Client: The target is a response regulator receiver protein from Methanofollis: MGHNVLVVDDDRVTLEMMDLILHRIGYEPLIPQSIPEALEIARKRRPDLILLDVQMAPVDGWGFLDALLEGRAGADIPVMLFTARHLLPEEYARYGRRVVGVLEKPISPLELKEALDGYFSEGSG

The starting minibinder is: MSREFFDALAERLTAEEVDEIIERLERILERVPNPRHFEFLESFINFLLYIVKEEGLDDSFLRALEDLRERAREKRRRA

Predicted starting complex, target first:
Amino acid sequence: MGHNVLVVDDDRVTLEMMDLILHRIGYEPLIPQSIPEALEIARKRRPDLILLDVQMAPVDGWGFLDALLEGRAGADIPVMLFTARHLLPEEYARYGRRVVGVLEKPISPLELKEALDGYFSEGSG
Amino acid sequence: MSREFFDALAERLTAEEVDEIIERLERILERVPNPRHFEFLESFINFLLYIVKEEGLDDSFLRALEDLRERAREKRRRA
């Protein structure tokens, strides 16, 4: 049984590709139809990990993370960033303790598998 | 090294699964992609080509995936 991975991104092409890739490398992707739905899924399904893009609109990835942390049910779900831009030092300072890692887009299926397998092997539960 | 990776994948691909994946990739390609989509898409197609060859699936799947890759490259050149 593979871990549930919620993908939060406003790019539909990225979401569809991640759905295909995650299934193939042994994970169960949760693909929301909208950012509000992503929050509902996080709170109700309690995924094992959230892959979160920072560059989103109208609410960016930090706004999503803040909203998640305000909700009591979602505050402890691990979040890994999956984004095309470099983080600013102040973003690392503010959010670095809340995220478990950073992945850069684009990513190959092998690189994604290595990152996720590495994360889950350390904290399997 | 690569053999160990493919041996550890969730399951072997069935012909039905490859057909479904190709149909989904065709729908993705119909959109107006940006440069990062082309790299992402080609990476996954190359991954599938390797798996289809290693699992010995029908050559028709190889041709379909190669055609899809060329169509993606053509769209990138025109974007």

Consultant: Every structure and outcome here is a computed prediction, not a measurement.

Client: What happens in the first round, with methionine in place of binder Arg24 and isoleucine in place of Phe44?

Consultant: Predicted affinity is far lower. Originally, Arg24 pairs with target Asp19, and Phe44 covers target Met17, Leu20, Ile21 and Pro109. The variant cannot be placed reliably, so either loss could matter.

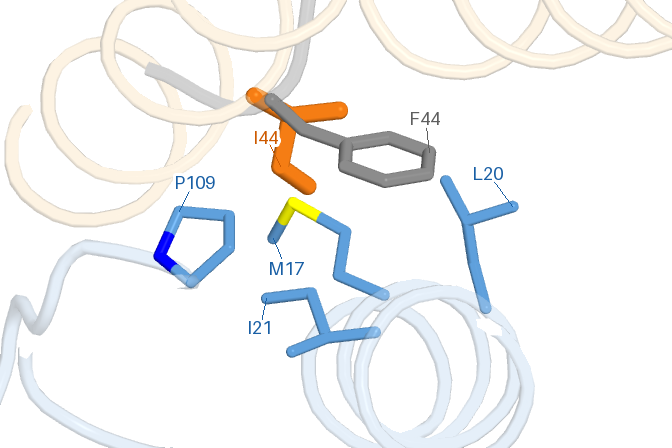
Isoleucine (orange) in place of Phe44 (gray), with target Met17, Leu20, Ile21 and Pro109 (blue). Here and below, any dashes link polar atoms that lie close in one sampled model; a bond that most other predictions lack is treated as absent in the text.

Client: And glutamine in place of Glu11, alanine in place of Glu39 and tyrosine in place of Phe47?

Consultant: That ranks lower than the starting design, still our baseline. Position 11 loses a backbone hydrogen bond to target Arg24, position 39 leaves target Pro106, and the more polar tyrosine only grazes target Arg24 and Pro109, where phenylalanine packs.

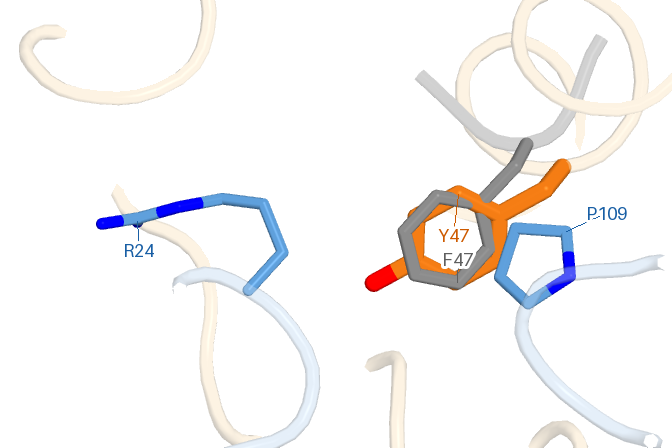
Tyrosine in place of Phe47, with target Arg24 and Pro109.

Client: What about asparagine in place of both Glu11 and His37, with glutamate in place of Arg31?

Consultant: These edits are predicted to impair binding. Position 31 switches its salt bridge from target Glu16 to Arg12, and Asn37 hydrogen-bonds to target Thr14 as well as Asp11. However, position 11 disengages, and binder Leu25 and Ile28 leave target Met17.

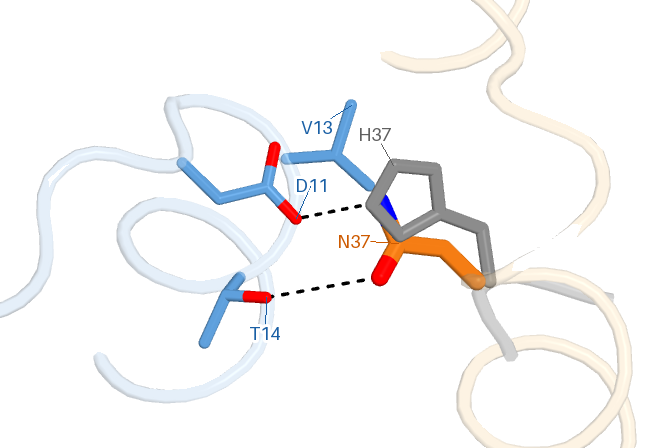
Asparagine in place of His37, with target Asp11, Val13 and Thr14.

Client: Suppose glutamate in place of Arg31 comes with serine in place of His37?

Consultant: It also ranks lower. Serine keeps the hydrogen bond to target Asp11, and Glu31 rests against target Arg12. Binder Leu25 and Ile28 again leave target Met17, a loss that may outweigh new salt bridges elsewhere.

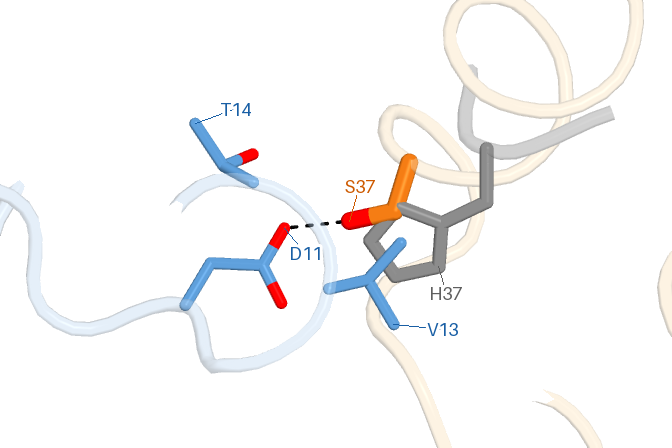
Serine in place of His37, with target Asp11, Val13 and Thr14.

Client: How about tyrosine in place of Phe5, leucine in place of Ile21 and histidine in place of Leu25?

Consultant: Predicted affinity is much lower, with no dependable pose. In the baseline, Phe5 meets target Leu110 and Lys113, Leu25 meets target Met17 and Leu20, and Ile21 brushes that Leu20. Added polarity may suit these largely greasy patches poorly.

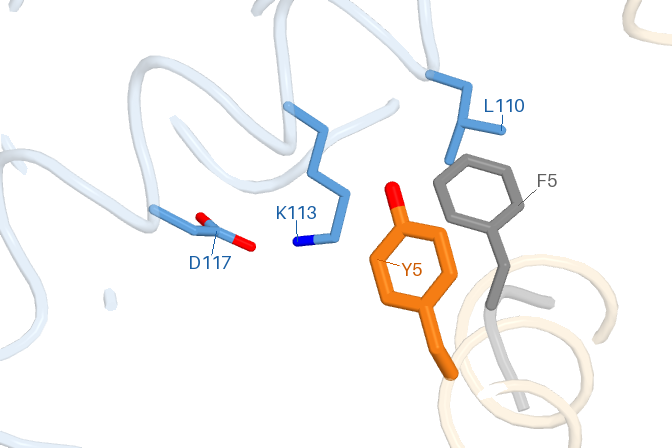
Tyrosine in place of Phe5, with target Leu110, Lys113 and Asp117.

Client: And methionine in place of Val32, with tryptophan in place of Phe40?

Consultant: The pair is predicted to improve binding and becomes the baseline. Like phenylalanine, tryptophan nestles against target Thr14, Met17, Met18, Ile21 and Phe82, but its ring NH adds a hydrogen bond to the backbone of target Ile107. Loop residue Met32 only skims target Val13, so tryptophan seems the likelier cause, though neither edit is isolated.

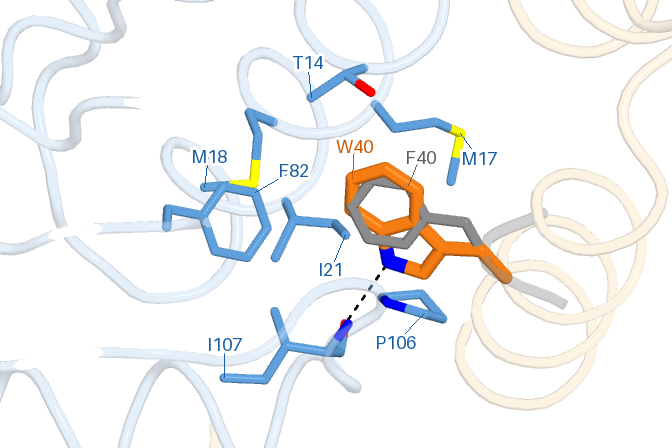
Tryptophan in place of Phe40, with target Thr14, Met17, Met18, Ile21, Phe82 and Ile107.

Client: What follows from threonine in place of Asn34 and glutamate in place of His37?

Consultant: The design ranks far lower, and its placement is uncertain. Asn34 has no lasting contact to lose, whereas His37 hydrogen-bonds to target Asp11. Glutamate might reach close enough to that acid to be repelled.

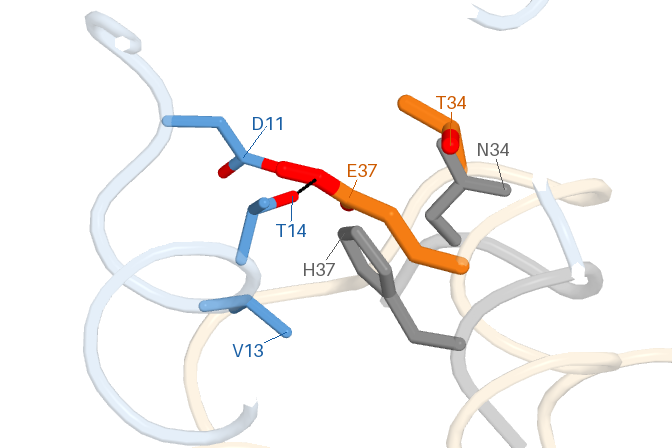
Glutamate in place of His37 and threonine in place of Asn34, with target Asp11, Val13 and Thr14.

Client: And a round with glutamine in place of Ala10, methionine in place of Arg31 and isoleucine in place of Leu62?

Consultant: Predicted affinity is higher, and all three carry forward. Arg31 by now only grazes target Glu16, while methionine lies along target Arg12, Val13 and Glu16. That flexible, nonpolar packing plausibly helps, since neither Gln10 nor Ile62 makes a persistent contact.

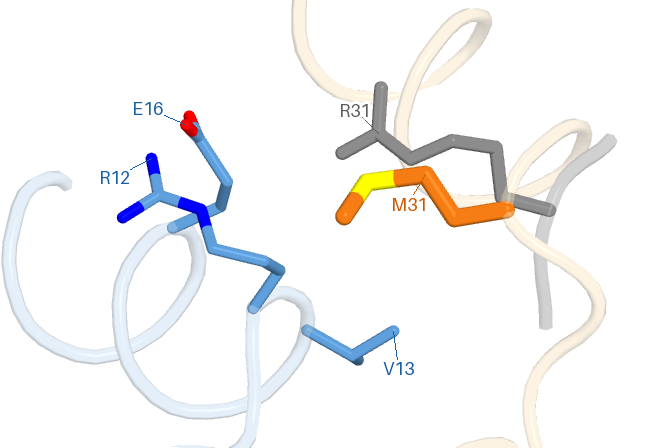
Methionine in place of Arg31, with target Arg12, Val13 and Glu16.

Client: What of glycine in place of Phe5, valine in place of Ile28 and isoleucine in place of Met31?

Consultant: This ranks lower. Glycine, lacking a side chain, gives up target Leu110 and Lys113, and Ile31 loses target Glu16. Valine retains target Glu16 and Met17, making it the least likely culprit.

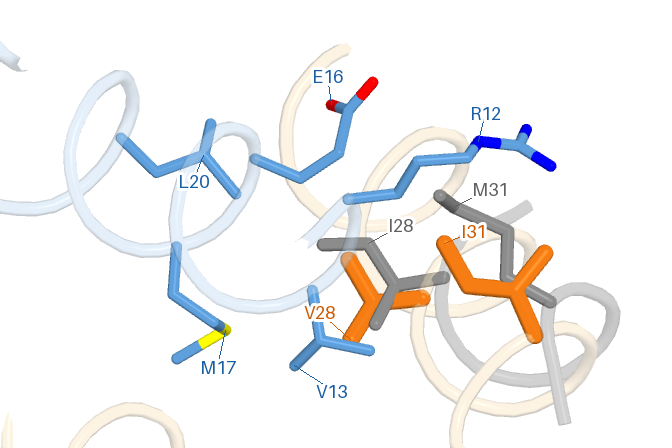
Valine in place of Ile28 and isoleucine in place of Met31, with target Arg12, Val13, Glu16 and Met17.

Client: How do arginine in place of Pro33, aspartate in place of His37 and methionine in place of Phe47 fare?

Consultant: Together they rank higher and form the new baseline. Met47 keeps phenylalanine's contacts with target Arg24 and Pro109, and binder Met32 settles onto target Val13 and Met17. Yet Arg33 has no steady partner, binder Met31 loses some packing, and Asp37 trades a hydrogen bond for a like charge beside target Asp11. The contacts do not clearly explain the gain.

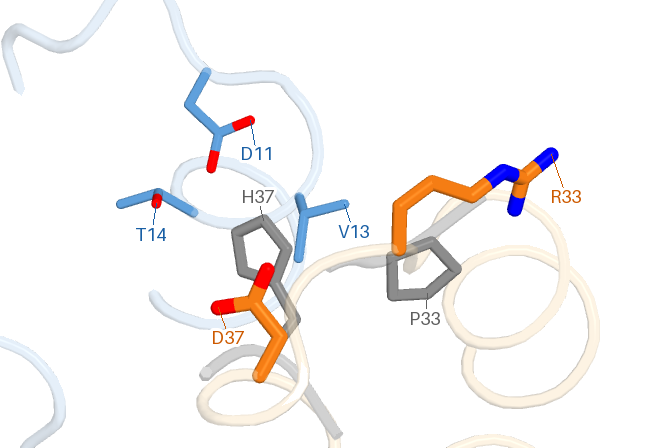
Aspartate in place of His37 and arginine in place of Pro33, with target Asp11, Val13 and Thr14.

Client: And asparagine in place of Gln10, leucine in place of Ile28 and aspartate in place of Met47?

Consultant: Predicted affinity is lower. Leu28 adds target Val13, but Asn10 drops the contact glutamine now makes with target Gly26. Asp47 loses target Arg24 and scarcely reaches Pro109, suggesting that a short acid cannot replace nonpolar bulk there.

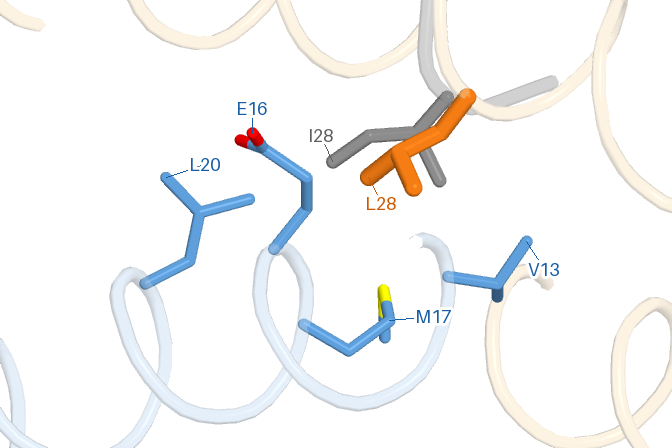
Leucine in place of Ile28, with target Val13, Glu16, Met17 and Leu20.

Client: What about leucine in place of binder Ile21 and glutamine in place of Asp37?

Consultant: The ranking is about the same, so the baseline stays. Glutamine keeps target Val13 and removes the like charge near target Asp11, while leucine loosens contact with target Leu20. These effects may cancel, or both may be small.

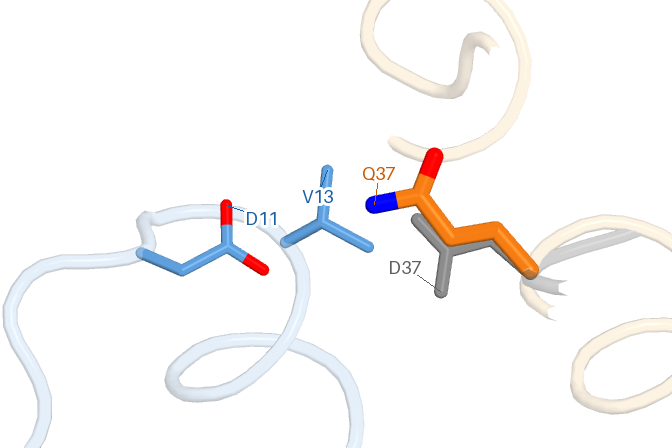
Glutamine in place of Asp37, with target Asp11 and Val13.

Client: And isoleucine in place of binder Arg24, with phenylalanine in place of Arg36?

Consultant: They are predicted to impair binding severely. Isoleucine still touches target Leu20 but cannot form arginine's salt bridges with target Glu16 and Asp19. That loss probably outweighs Phe36's closer packing against target Pro106.

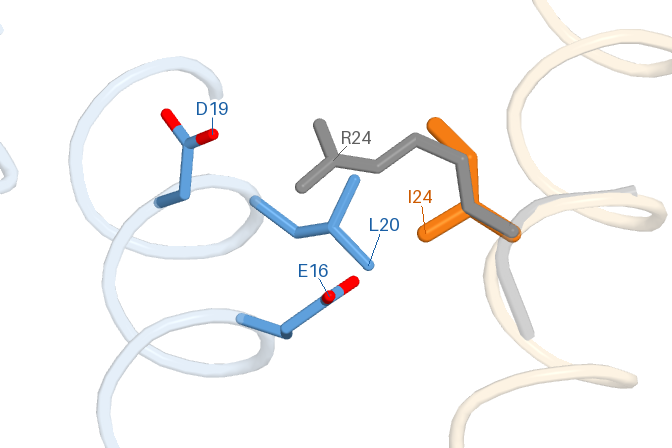
Isoleucine in place of Arg24, with target Glu16, Asp19 and Leu20.

Client: Suppose we have serine in place of Ala8, aspartate in place of Leu9 and glutamine in place of Arg24?

Consultant: That round ranks lower. Neutral glutamine hydrogen-bonds to target Glu16 but forfeits the salt bridges. Ser8 loses a faint touch on target Lys113, Asp9 leaves target Ile25, and binder Phe5 slips off target Pro109 and Leu110, so the blame may be shared.

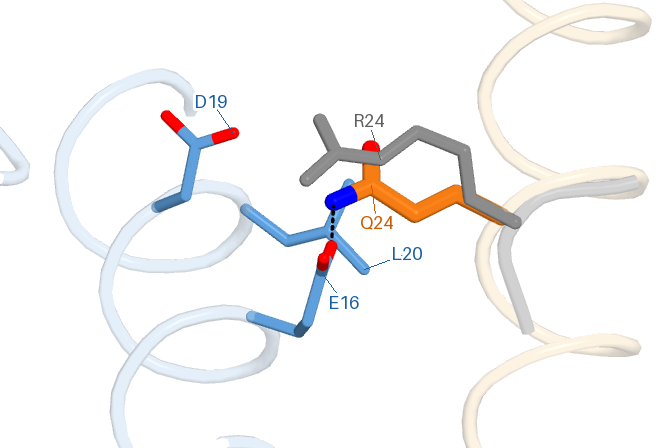
Glutamine in place of Arg24, with target Glu16, Asp19 and Leu20.

Client: What comes of phenylalanine in place of Leu13 and methionine in place of Phe44?

Consultant: Predicted affinity is far lower. Position 13 still meets target Arg24, while position 44 shifts from target Leu20 and Arg24 toward Met17 and Pro109, and binder Met32 and Leu41 lose target Met17. Phe44's rigid ring may hold this region in register.

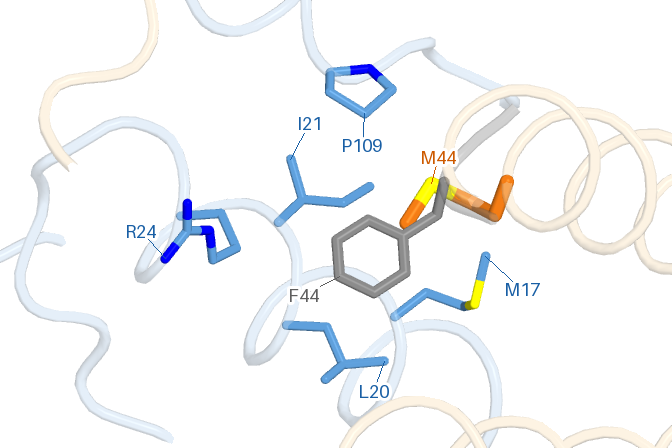
Methionine in place of Phe44, with target Met17, Leu20, Ile21, Arg24 and Pro109.

Client: And methionine in place of Ala8, valine in place of Ile28 and glutamate in place of Ser43?

Consultant: Predicted affinity is essentially unchanged, and the baseline stands. Met8 packs more fully against target Lys113, Val28 preserves target Glu16 and Met17, and Glu43, like serine, merely brushes target Ser108.

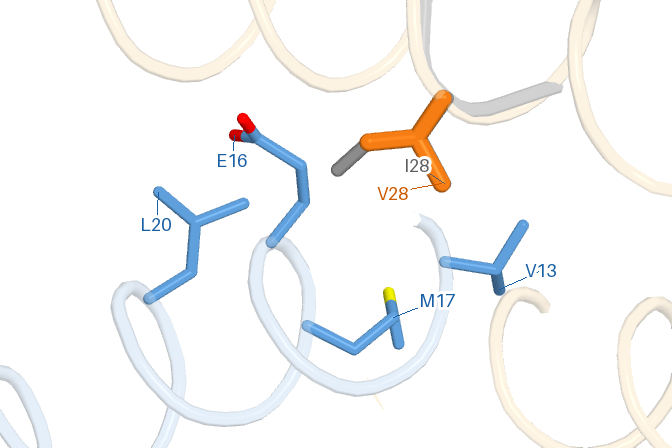
Valine in place of Ile28, with target Val13, Glu16, Met17 and Leu20.

Client: Which design is best overall?

Consultant: The one from round ten, carrying Gln10, Met31, Met32, Arg33, Asp37, Trp40, Met47 and Ile62. It ranks far higher than the start, with a confidently predicted interface: MSREFFDALQERLTAEEVDEIIERLERILEMMRNPRDFEWLESFINMLLYIVKEEGLDDSFIRALEDLRERAREKRRRA

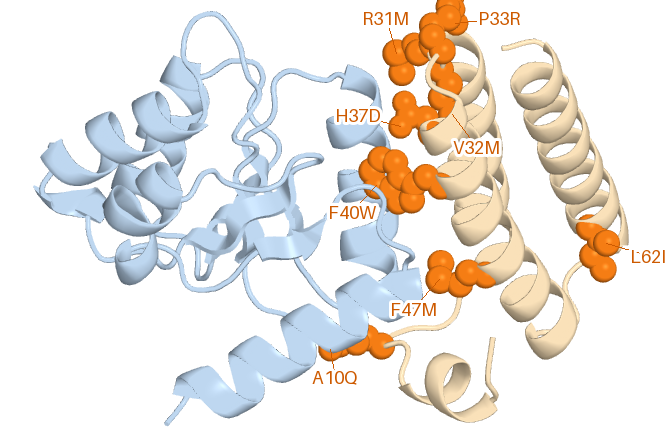
The final complex, with the target pale blue, the binder pale orange and edited side chains as orange spheres.

Client: What does this target want from a binder?

Consultant: The predictions favor an aromatic core on the binder's third helix: Trp40 against target Met17, Met18 and Ile21, hydrogen-bonded to the backbone of target Ile107, and Phe44 over target Leu20 and Ile21. On the second helix, they favor a positive Arg24 facing target Glu16 and Asp19.

Nonpolar binder side chains complete the modelled interface: Leu25, Ile28, Met31, Met32 and Leu41 along the target helix from Arg12 to Leu20, Leu9 on target Ile25, and Phe5 and Met47 around target Pro109. Binder position 28 appears to tolerate valine, and position 37 aspartate or glutamine.

Although the edits all come in groups, the predictions argue against replacing binder Arg24 or Phe44, stripping the side chain from position 5, putting glutamate at 31 or 37, or making 9, 25 or 47 polar.